Client: The target is a surface-adhesin E family protein from Psychrobacter: MKKLAILAVAGLMSVTASAKNWALISQTSKADFYIDLDSIDFSGRYPQAFIKYAYNQVRMPAADGIKFNEAVVLHQFDCKSRPMRLKSLSVLYKLNGVVAYHVSSPDDWIIYYLGTASEDITKFICSY

The starting design is an 86-residue minibinder: QRVFRRLSPKQQERIRRLAERNGVDPEDLAEFLLRQAQSGRFTREQFEEFRRRHGSSGPPPPVTKRDLAVILFLIPFLFLQFDRKR

The predicted pose of the binder on its target:
Amino acid sequence: MKKLAILAVAGLMSVTASAKNWALISQTSKADFYIDLDSIDFSGRYPQAFIKYAYNQVRMPAADGIKFNEAVVLHQFDCKSRPMRLKSLSVLYKLNGVVAYHVSSPDDWIIYYLGTASEDITKFICSY
Amino acid sequence: QRVFRRLSPKQQERIRRLAERNGVDPEDLAEFLLRQAQSGRFTREQFEEFRRRHGSSGPPPPVTKRDLAVILFLIPFLFLQFDRKR
Repeated sequence: MKKLAILAVAGLMSVTASAKNWALISQTSKADFYIDLDSIDFSGRYPQAFIKYAYNQVRMPAADGIKFNEAVVLHQFDCKSRPMRLKSLSVLYKLNGVVAYHVSSPDDWIIYYLGTASEDITKFICSY
Repeated sequence: QRVFRRLSPKQQERIRRLAERNGVDPEDLAEFLLRQAQSGRFTREQFEEFRRRHGSSGPPPPVTKRDLAVILFLIPFLFLQFDRKR
């Protein structure tokens, strides 16, 4: 719908102009993990949200000179399965806020593992 | 238990296909990818050295952009699955 497409662009501009609502939900020795609370979407079959992996140092993903210290991952969650599980839909790699690389791939479900960020993220979403 | 065995069937299939294209054992490849996800240093040179050390025969073909994209998709997910909280 043409009006919806225009509103969607304006809505995206509004969301990007507003401060992102990144809430810290897990930490490891190598990264802090945030959820964008405004991205949480329960409207589909599986809840989804953007998760930011804020690495404590610059990382190098390949010899092509791509560096990053941040990955924004679109995750879906299956809150009904036992154990609960999640998958990645896309990864946006950033260096100091600048997009460095983007990749999307077919879905892979994993169960979360105790004592990892996957546990905290999955439990947070599935109890929200 | 070895990393490969702990992965989902779809992750195993991706790693198996990647291992086949690169002439290496998928269980060795899964261990390598997890080490690189945890260290934060995945480079083409390190992957090429891994292939030389763990390959069964002949020089492997050049690393493709397809293979790098698959790896770059897997790395954060392996990190999320296995990196321990404080």

How does it sit?

Consultant: The binder's fourth helix lays Leu72, Phe73, Pro76, Phe77, Phe79 and Leu80 across the target's strands. Its tail reaches target Gly115 to Asp120, its first helix meets the target loop around Asp107, and its loop around Phe42 follows target Met60 to Ala62. All structures and binding outcomes here are computed predictions, not measurements.

Client: What about K10N/L80Q? Binder Lys10 rests against target Asp107 and Asp108, and Leu80 against target Phe33, Tyr53, Ala117 and Ser118.

Consultant: The mutant is predicted to bind far more weakly, with no reliable placement. Putting an amide among aromatic rings may be costly, as may losing a positive charge beside aspartates. The starting design remains the current lead.

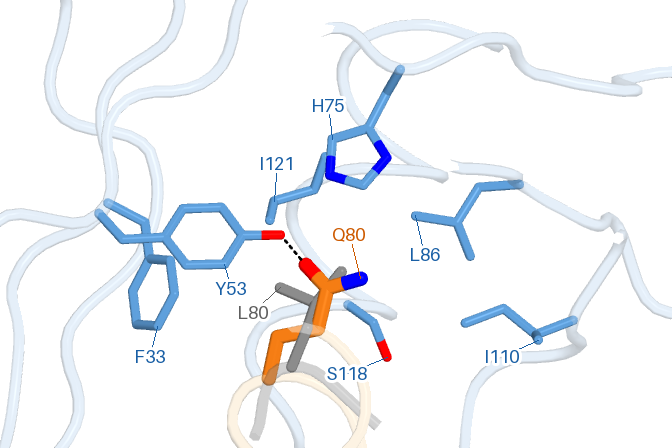
L80Q near target Phe33, Tyr53 and Ser118, with the old side chain gray, the new one orange and target residues blue. These views use one predicted model apiece and draw its polar contacts as dashes; the text counts only contacts that most of the models share.

Client: And E45D/L80K? Binder Glu45 has no consistent target contact, while Leu80 occupies that aromatic site.

Consultant: This pair is predicted to be strongly deleterious, and its pose is uncertain. Burying lysine's charge is the likelier problem, though neither edit appears alone.

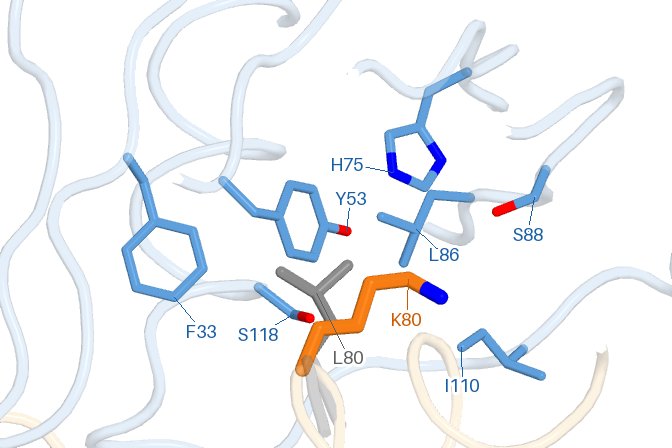
L80K near target Phe33, Tyr53 and Leu86.

Client: What of L68M/L78Y? Binder Leu68 grazes target Asp64, and Leu78 has no lasting contact.

Consultant: It is predicted to bind more tightly and becomes the current lead. Met68 lies against target Pro61, Ala62 and Ala63, perhaps because an unbranched chain follows the loop better. Tyr78 still has no regular partner, so its share is unclear. Binder Ser8 and Lys10 gain hydrogen bonds to target Asp107 and Pro106, while binder Arg44 loses its salt bridge to target Asp64.

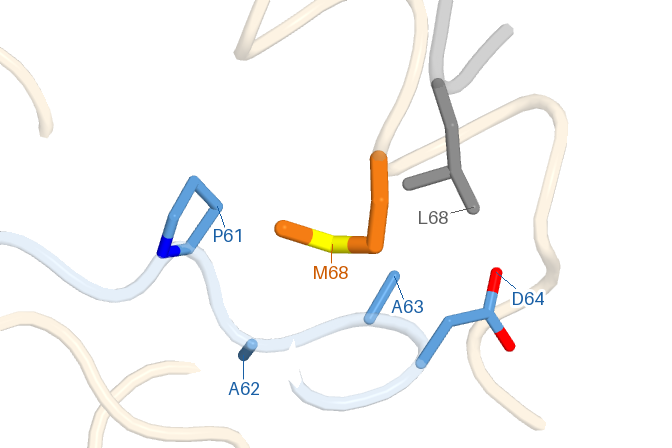
L68M beside target Pro61 to Asp64.

Client: How about R6M/P76V/R84P? Binder Arg6 leans on target Tyr113, and Pro76 on target Tyr53 and Val91. Arg84 bonds backbone to backbone with target Gly115 and forms salt bridges with Glu119 and Asp120.

Consultant: Predicted binding is far weaker, with no dependable pose. Proline lacks both arginine's charge and a backbone NH, which could release the tail, but the other edits may contribute.

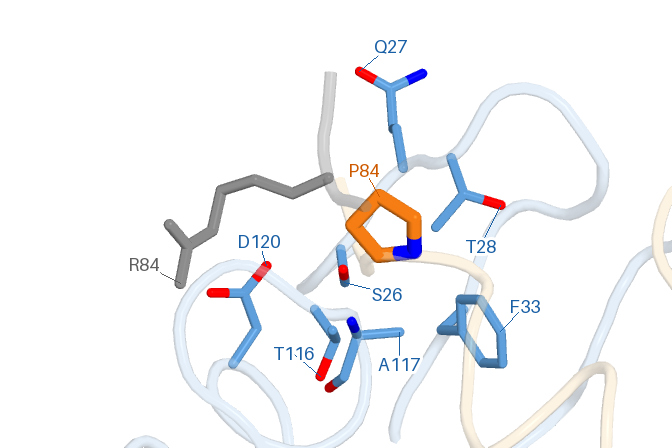
R84P near target Thr116, Ala117 and Asp120.

Client: And K65R/F73Y? Binder Lys65 has no regular partner, and Phe73 sits against target Ser105 and Asp107.

Consultant: These edits are predicted to be strongly deleterious, leaving the placement unresolved. Tyrosine's hydroxyl may lack room or a hydrogen-bond partner here.

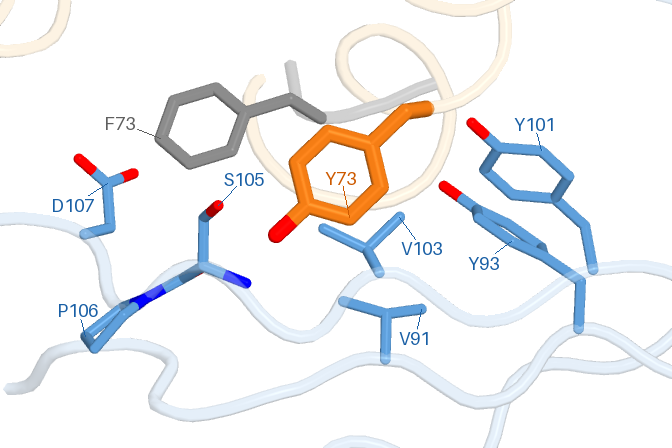
F73Y near target Val103, Ser105 and Asp107.

Client: What about R44D/Q81E? Binder Arg44 now has no stable contact, and Gln81 brushes target Ile110, Tyr113 and Thr116.

Consultant: The mutant is predicted to bind much more weakly. Yet Glu81 meets target Ile110 and hydrogen-bonds to Ser118, while Asp44 skims target Ala63. Added negative charge may suit this surface poorly, given target Asp64, Glu119 and Asp120.

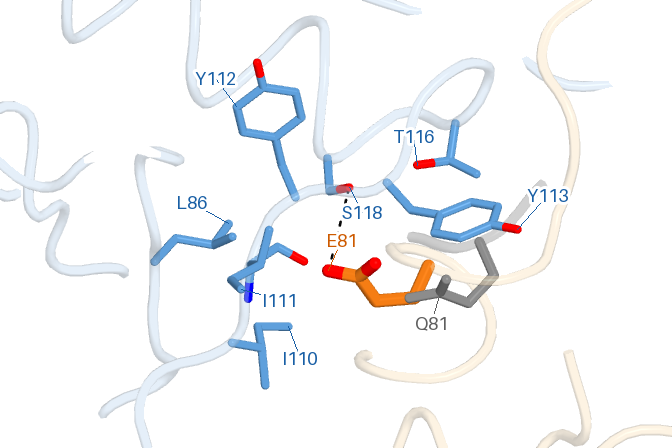
Q81E near target Ile110, Tyr113 and Ser118.

Client: And R6I/K10R? Binder Arg6 contacts target Tyr113, while Lys10 hydrogen-bonds to target Pro106's backbone and forms a salt bridge with Asp108.

Consultant: Much weaker binding is predicted, without a trustworthy pose. Arginine keeps lysine's charge, so its shape may matter, or branched isoleucine may fit the tyrosine poorly.

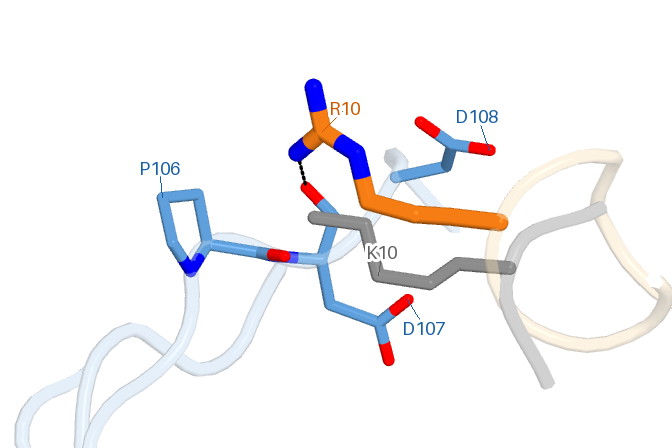
K10R beside target Pro106, Asp107 and Asp108.

Client: What of A69I/F82Q? Binder Ala69 lightly touches target Tyr101. Phe82 lies against target Thr28 and Lys30 and shares a backbone hydrogen bond with Ala117.

Consultant: The pair is predicted to be strongly deleterious. Ile69 adds no real contact, and Gln82 only grazes target Thr116. Binder Pro76 and Phe77 also lose target Val91 and Ile110. A nonpolar residue at 82 may help seat the helix end.

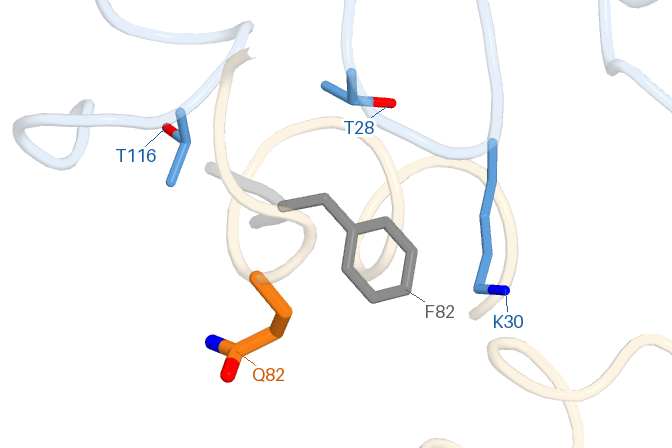
F82Q near target Thr28, Lys30 and Thr116.

Client: How about Q11R/L72I? Binder Gln11 hydrogen-bonds to target Asp107. Leu72 nestles among target Pro61, Tyr93 and Tyr101, its backbone bonding to Tyr93.

Consultant: It is predicted to bind far more weakly, and no clear pose emerges. Isoleucine branches nearer the backbone and may fit badly, while arginine may not reproduce glutamine's bond.

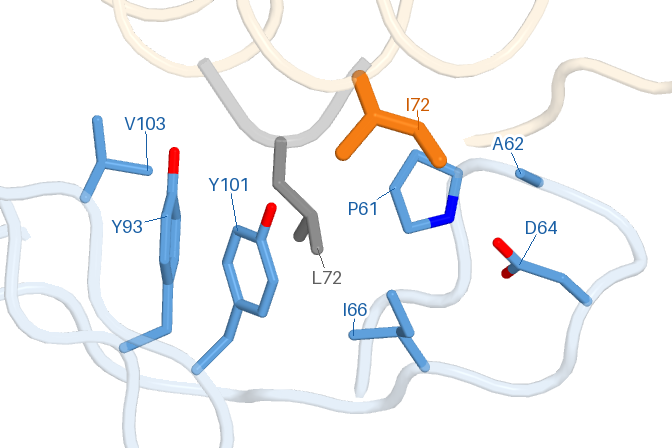
L72I near target Pro61, Tyr93 and Tyr101.

Client: And G40I/R84H? Binder Gly40 skims target Gln57 to Arg59, and Arg84 pairs with target Glu119 and Asp120.

Consultant: The predicted effect is strongly deleterious. Ile40 meets target Gln57, and His84 bonds to target Gly115's backbone and touches Thr116. The salt bridges vanish, however, as do several contacts at the binder's N-terminal end. Short, mostly neutral histidine probably cannot replace arginine.

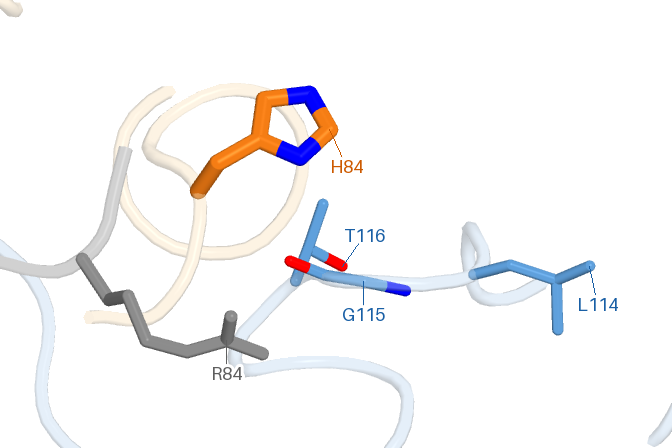
R84H beside target Leu114, Gly115 and Thr116.

Client: What about F42W/L80Y? Binder Phe42 covers target Pro61 and Ala62. Leu80 now contacts target Tyr53 and Ser118, with backbone bonds to Thr116 and Ser118.

Consultant: This mutant is predicted to bind much more weakly and has no credible placement. Both side chains grow, so either site may be crowded.

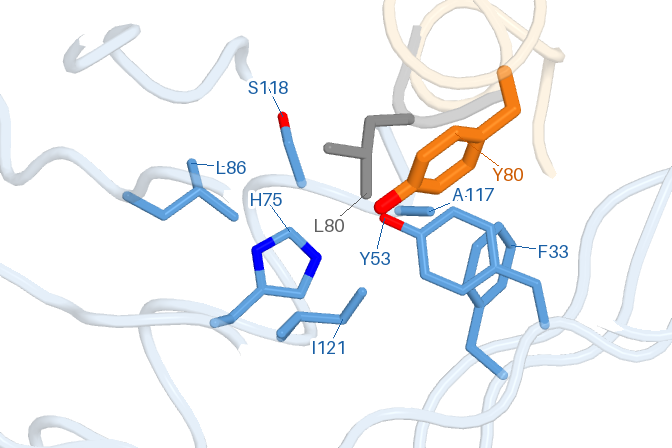
L80Y near target Phe33, Tyr53 and Ser118.

Client: And Q11G/R41L? Binder Gln11 bonds to target Asp107, and Arg41 brushes target Met60.

Consultant: Together they are predicted to be strongly deleterious. Gly11 hardly reaches target Asp107, Leu41 only grazes target Gln57, and binder Phe42 loses target Ala62. Glycine removes the side-chain bond and may loosen the helix.

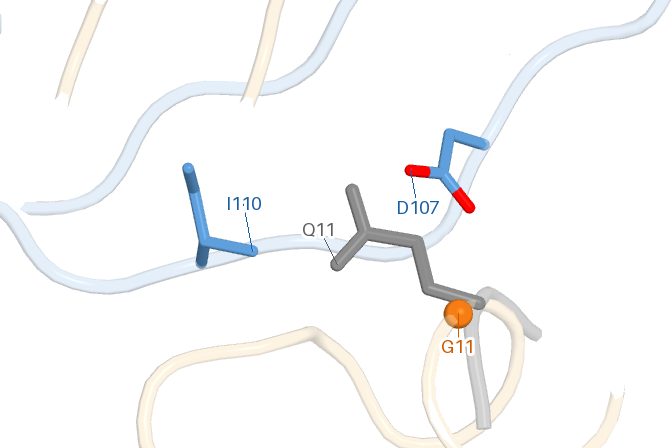
Q11G near target Asp107 and Ile110.

Client: What of F42H/I75V/L80Q? Binder Phe42 and Ile75 share target Pro61, Ile75 also reaches target Phe68, and Leu80 meets target Tyr53.

Consultant: Far weaker binding is predicted, with an uncertain pose. Every mutant replacing Leu80 fares this way, suggesting that its site needs both leucine's size and its nonpolar character, though other edits always accompany it.

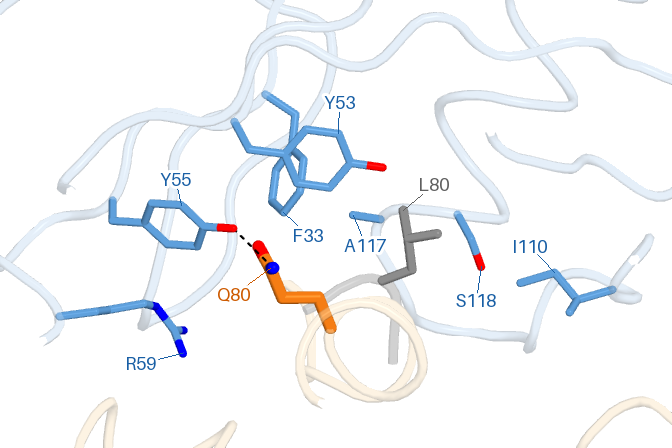
L80Q near target Phe33, Tyr53 and Ala117.

Client: How about Q11L/G40T? Binder Gln11 bonds to target Asp107, and Gly40 lies lightly along target Gln57 to Arg59.

Consultant: The pair is predicted to be strongly deleterious, with no settled placement. Leucine's side chain cannot hydrogen-bond, and threonine, like isoleucine earlier, may restrict a loop that needs glycine's freedom.

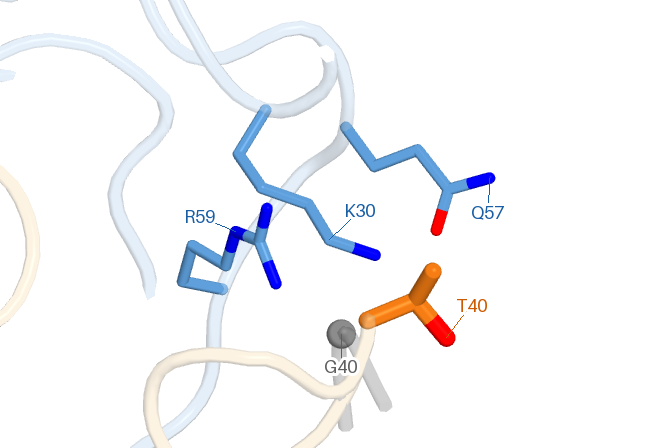
G40T near target Lys30, Gln57 and Arg59.

Client: And F42L/I75M/F82V? Binder Phe42 contacts target Pro61 and Ala62, Ile75 target Pro61 and Phe68, and Phe82 target Thr28, Lys30 and Ala117.

Consultant: The mutant is predicted to bind more tightly and becomes the current lead. Leu42 and Val82 keep the old contacts, so neither position seems to need a ring. Met75 additionally reaches target Tyr93, plausibly through its greater length, but no edit earns sole credit.

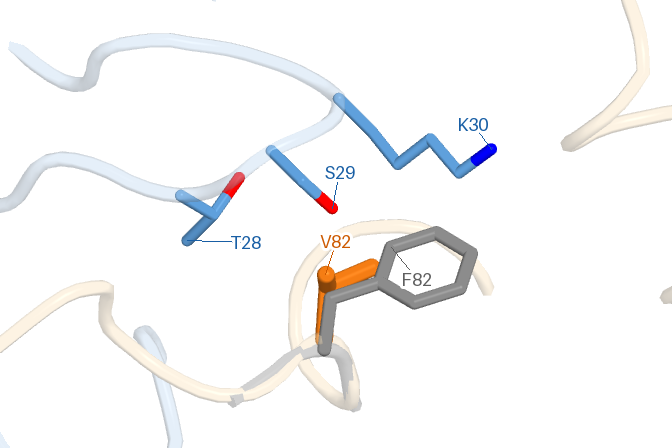
F82V beside target Thr28, Ser29 and Lys30.

Client: What about R14H/R84I/R86F? Binder Arg14 hydrogen-bonds to target Ser105, Arg84 pairs with target Glu119 and Asp120, and Arg86 has no persistent contact.

Consultant: It is predicted to bind far more weakly, without a reliable pose. Losing Arg84's salt bridges is a likely cause, consistent with the proline and histidine mutants, although the other arginines may matter.

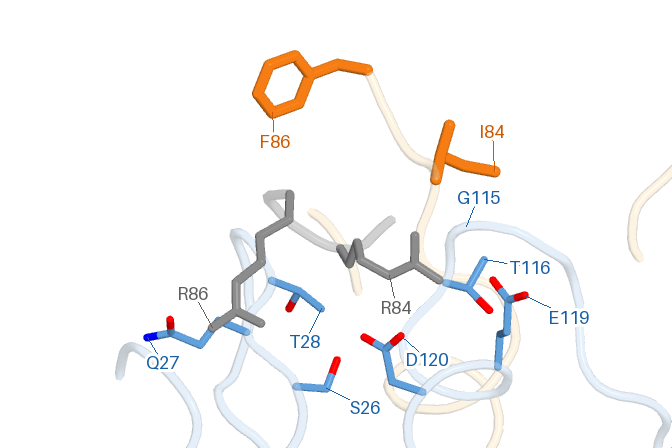
R84I/R86F near target Gln27, Glu119 and Asp120.

Client: And L42A/K65R? Binder Leu42 rests against target Pro61 and Ala62, and Lys65 has no consistent partner.

Consultant: These edits are predicted to be beneficial, giving a new current lead. Ala42 keeps those contacts and adds a backbone hydrogen bond with target Met60, perhaps because a small side chain lets the loops approach. Binder Arg41 does come near the like-charged target Lys67. Arg65 has no regular contact, and its presence here points to F73Y as the likelier problem in their earlier pairing.

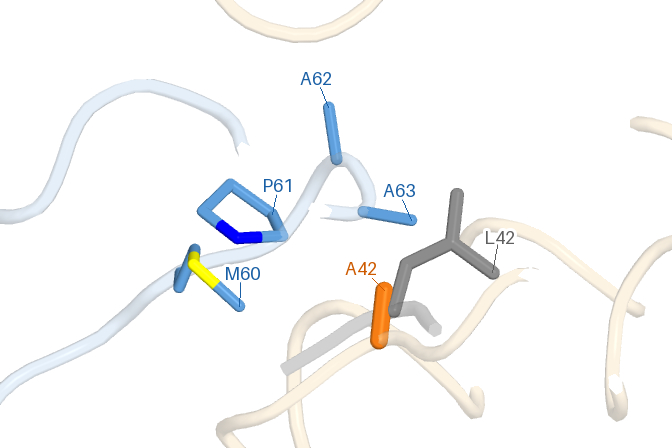
L42A beside target Met60 to Ala63.

Client: Which design is best overall?

Consultant: That one, which carries F42A/K65R/L68M/I75M/L78Y/F82V and is predicted to bind far more tightly than the starting design: QRVFRRLSPKQQERIRRLAERNGVDPEDLAEFLLRQAQSGRATREQFEEFRRRHGSSGPPPPVTRRDMAVILFLMPFYFLQVDRKR

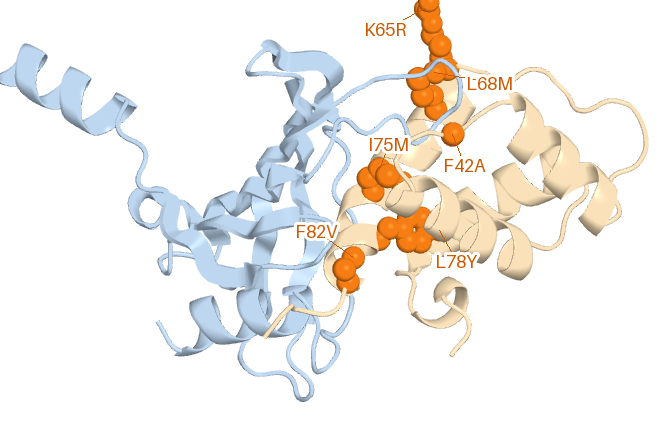
The final complex, with the target pale blue, the binder pale orange and side chains that differ from the start as orange spheres.

Client: What does this target want from a binder?

Consultant: Since the edits come in groups, preferences at single positions are inferences. The predictions favor a nonpolar helix face: binder Leu80 against target Tyr53 and Leu86, Leu72 against target Tyr93 and Tyr101, Phe73 along target Ser105 to Asp107, and Pro76 over target Val91. Flexible methionines at binder positions 68 and 75 suit the target loop from Pro61 to Ile66, as do Gly40 and a small nonpolar residue at 42. Valine suffices at 82.

At the edges, they favor binder Arg84 for target Glu119 and Asp120, Lys10 and Gln11 for the target's Asp107 loop, and Arg6 against target Tyr113. They disfavor polar or larger residues at binder position 80, a hydroxyl at 73, glutamine at 82, branched residues at 40, added acids at 44 and 81, and loss of the positive charge at 84.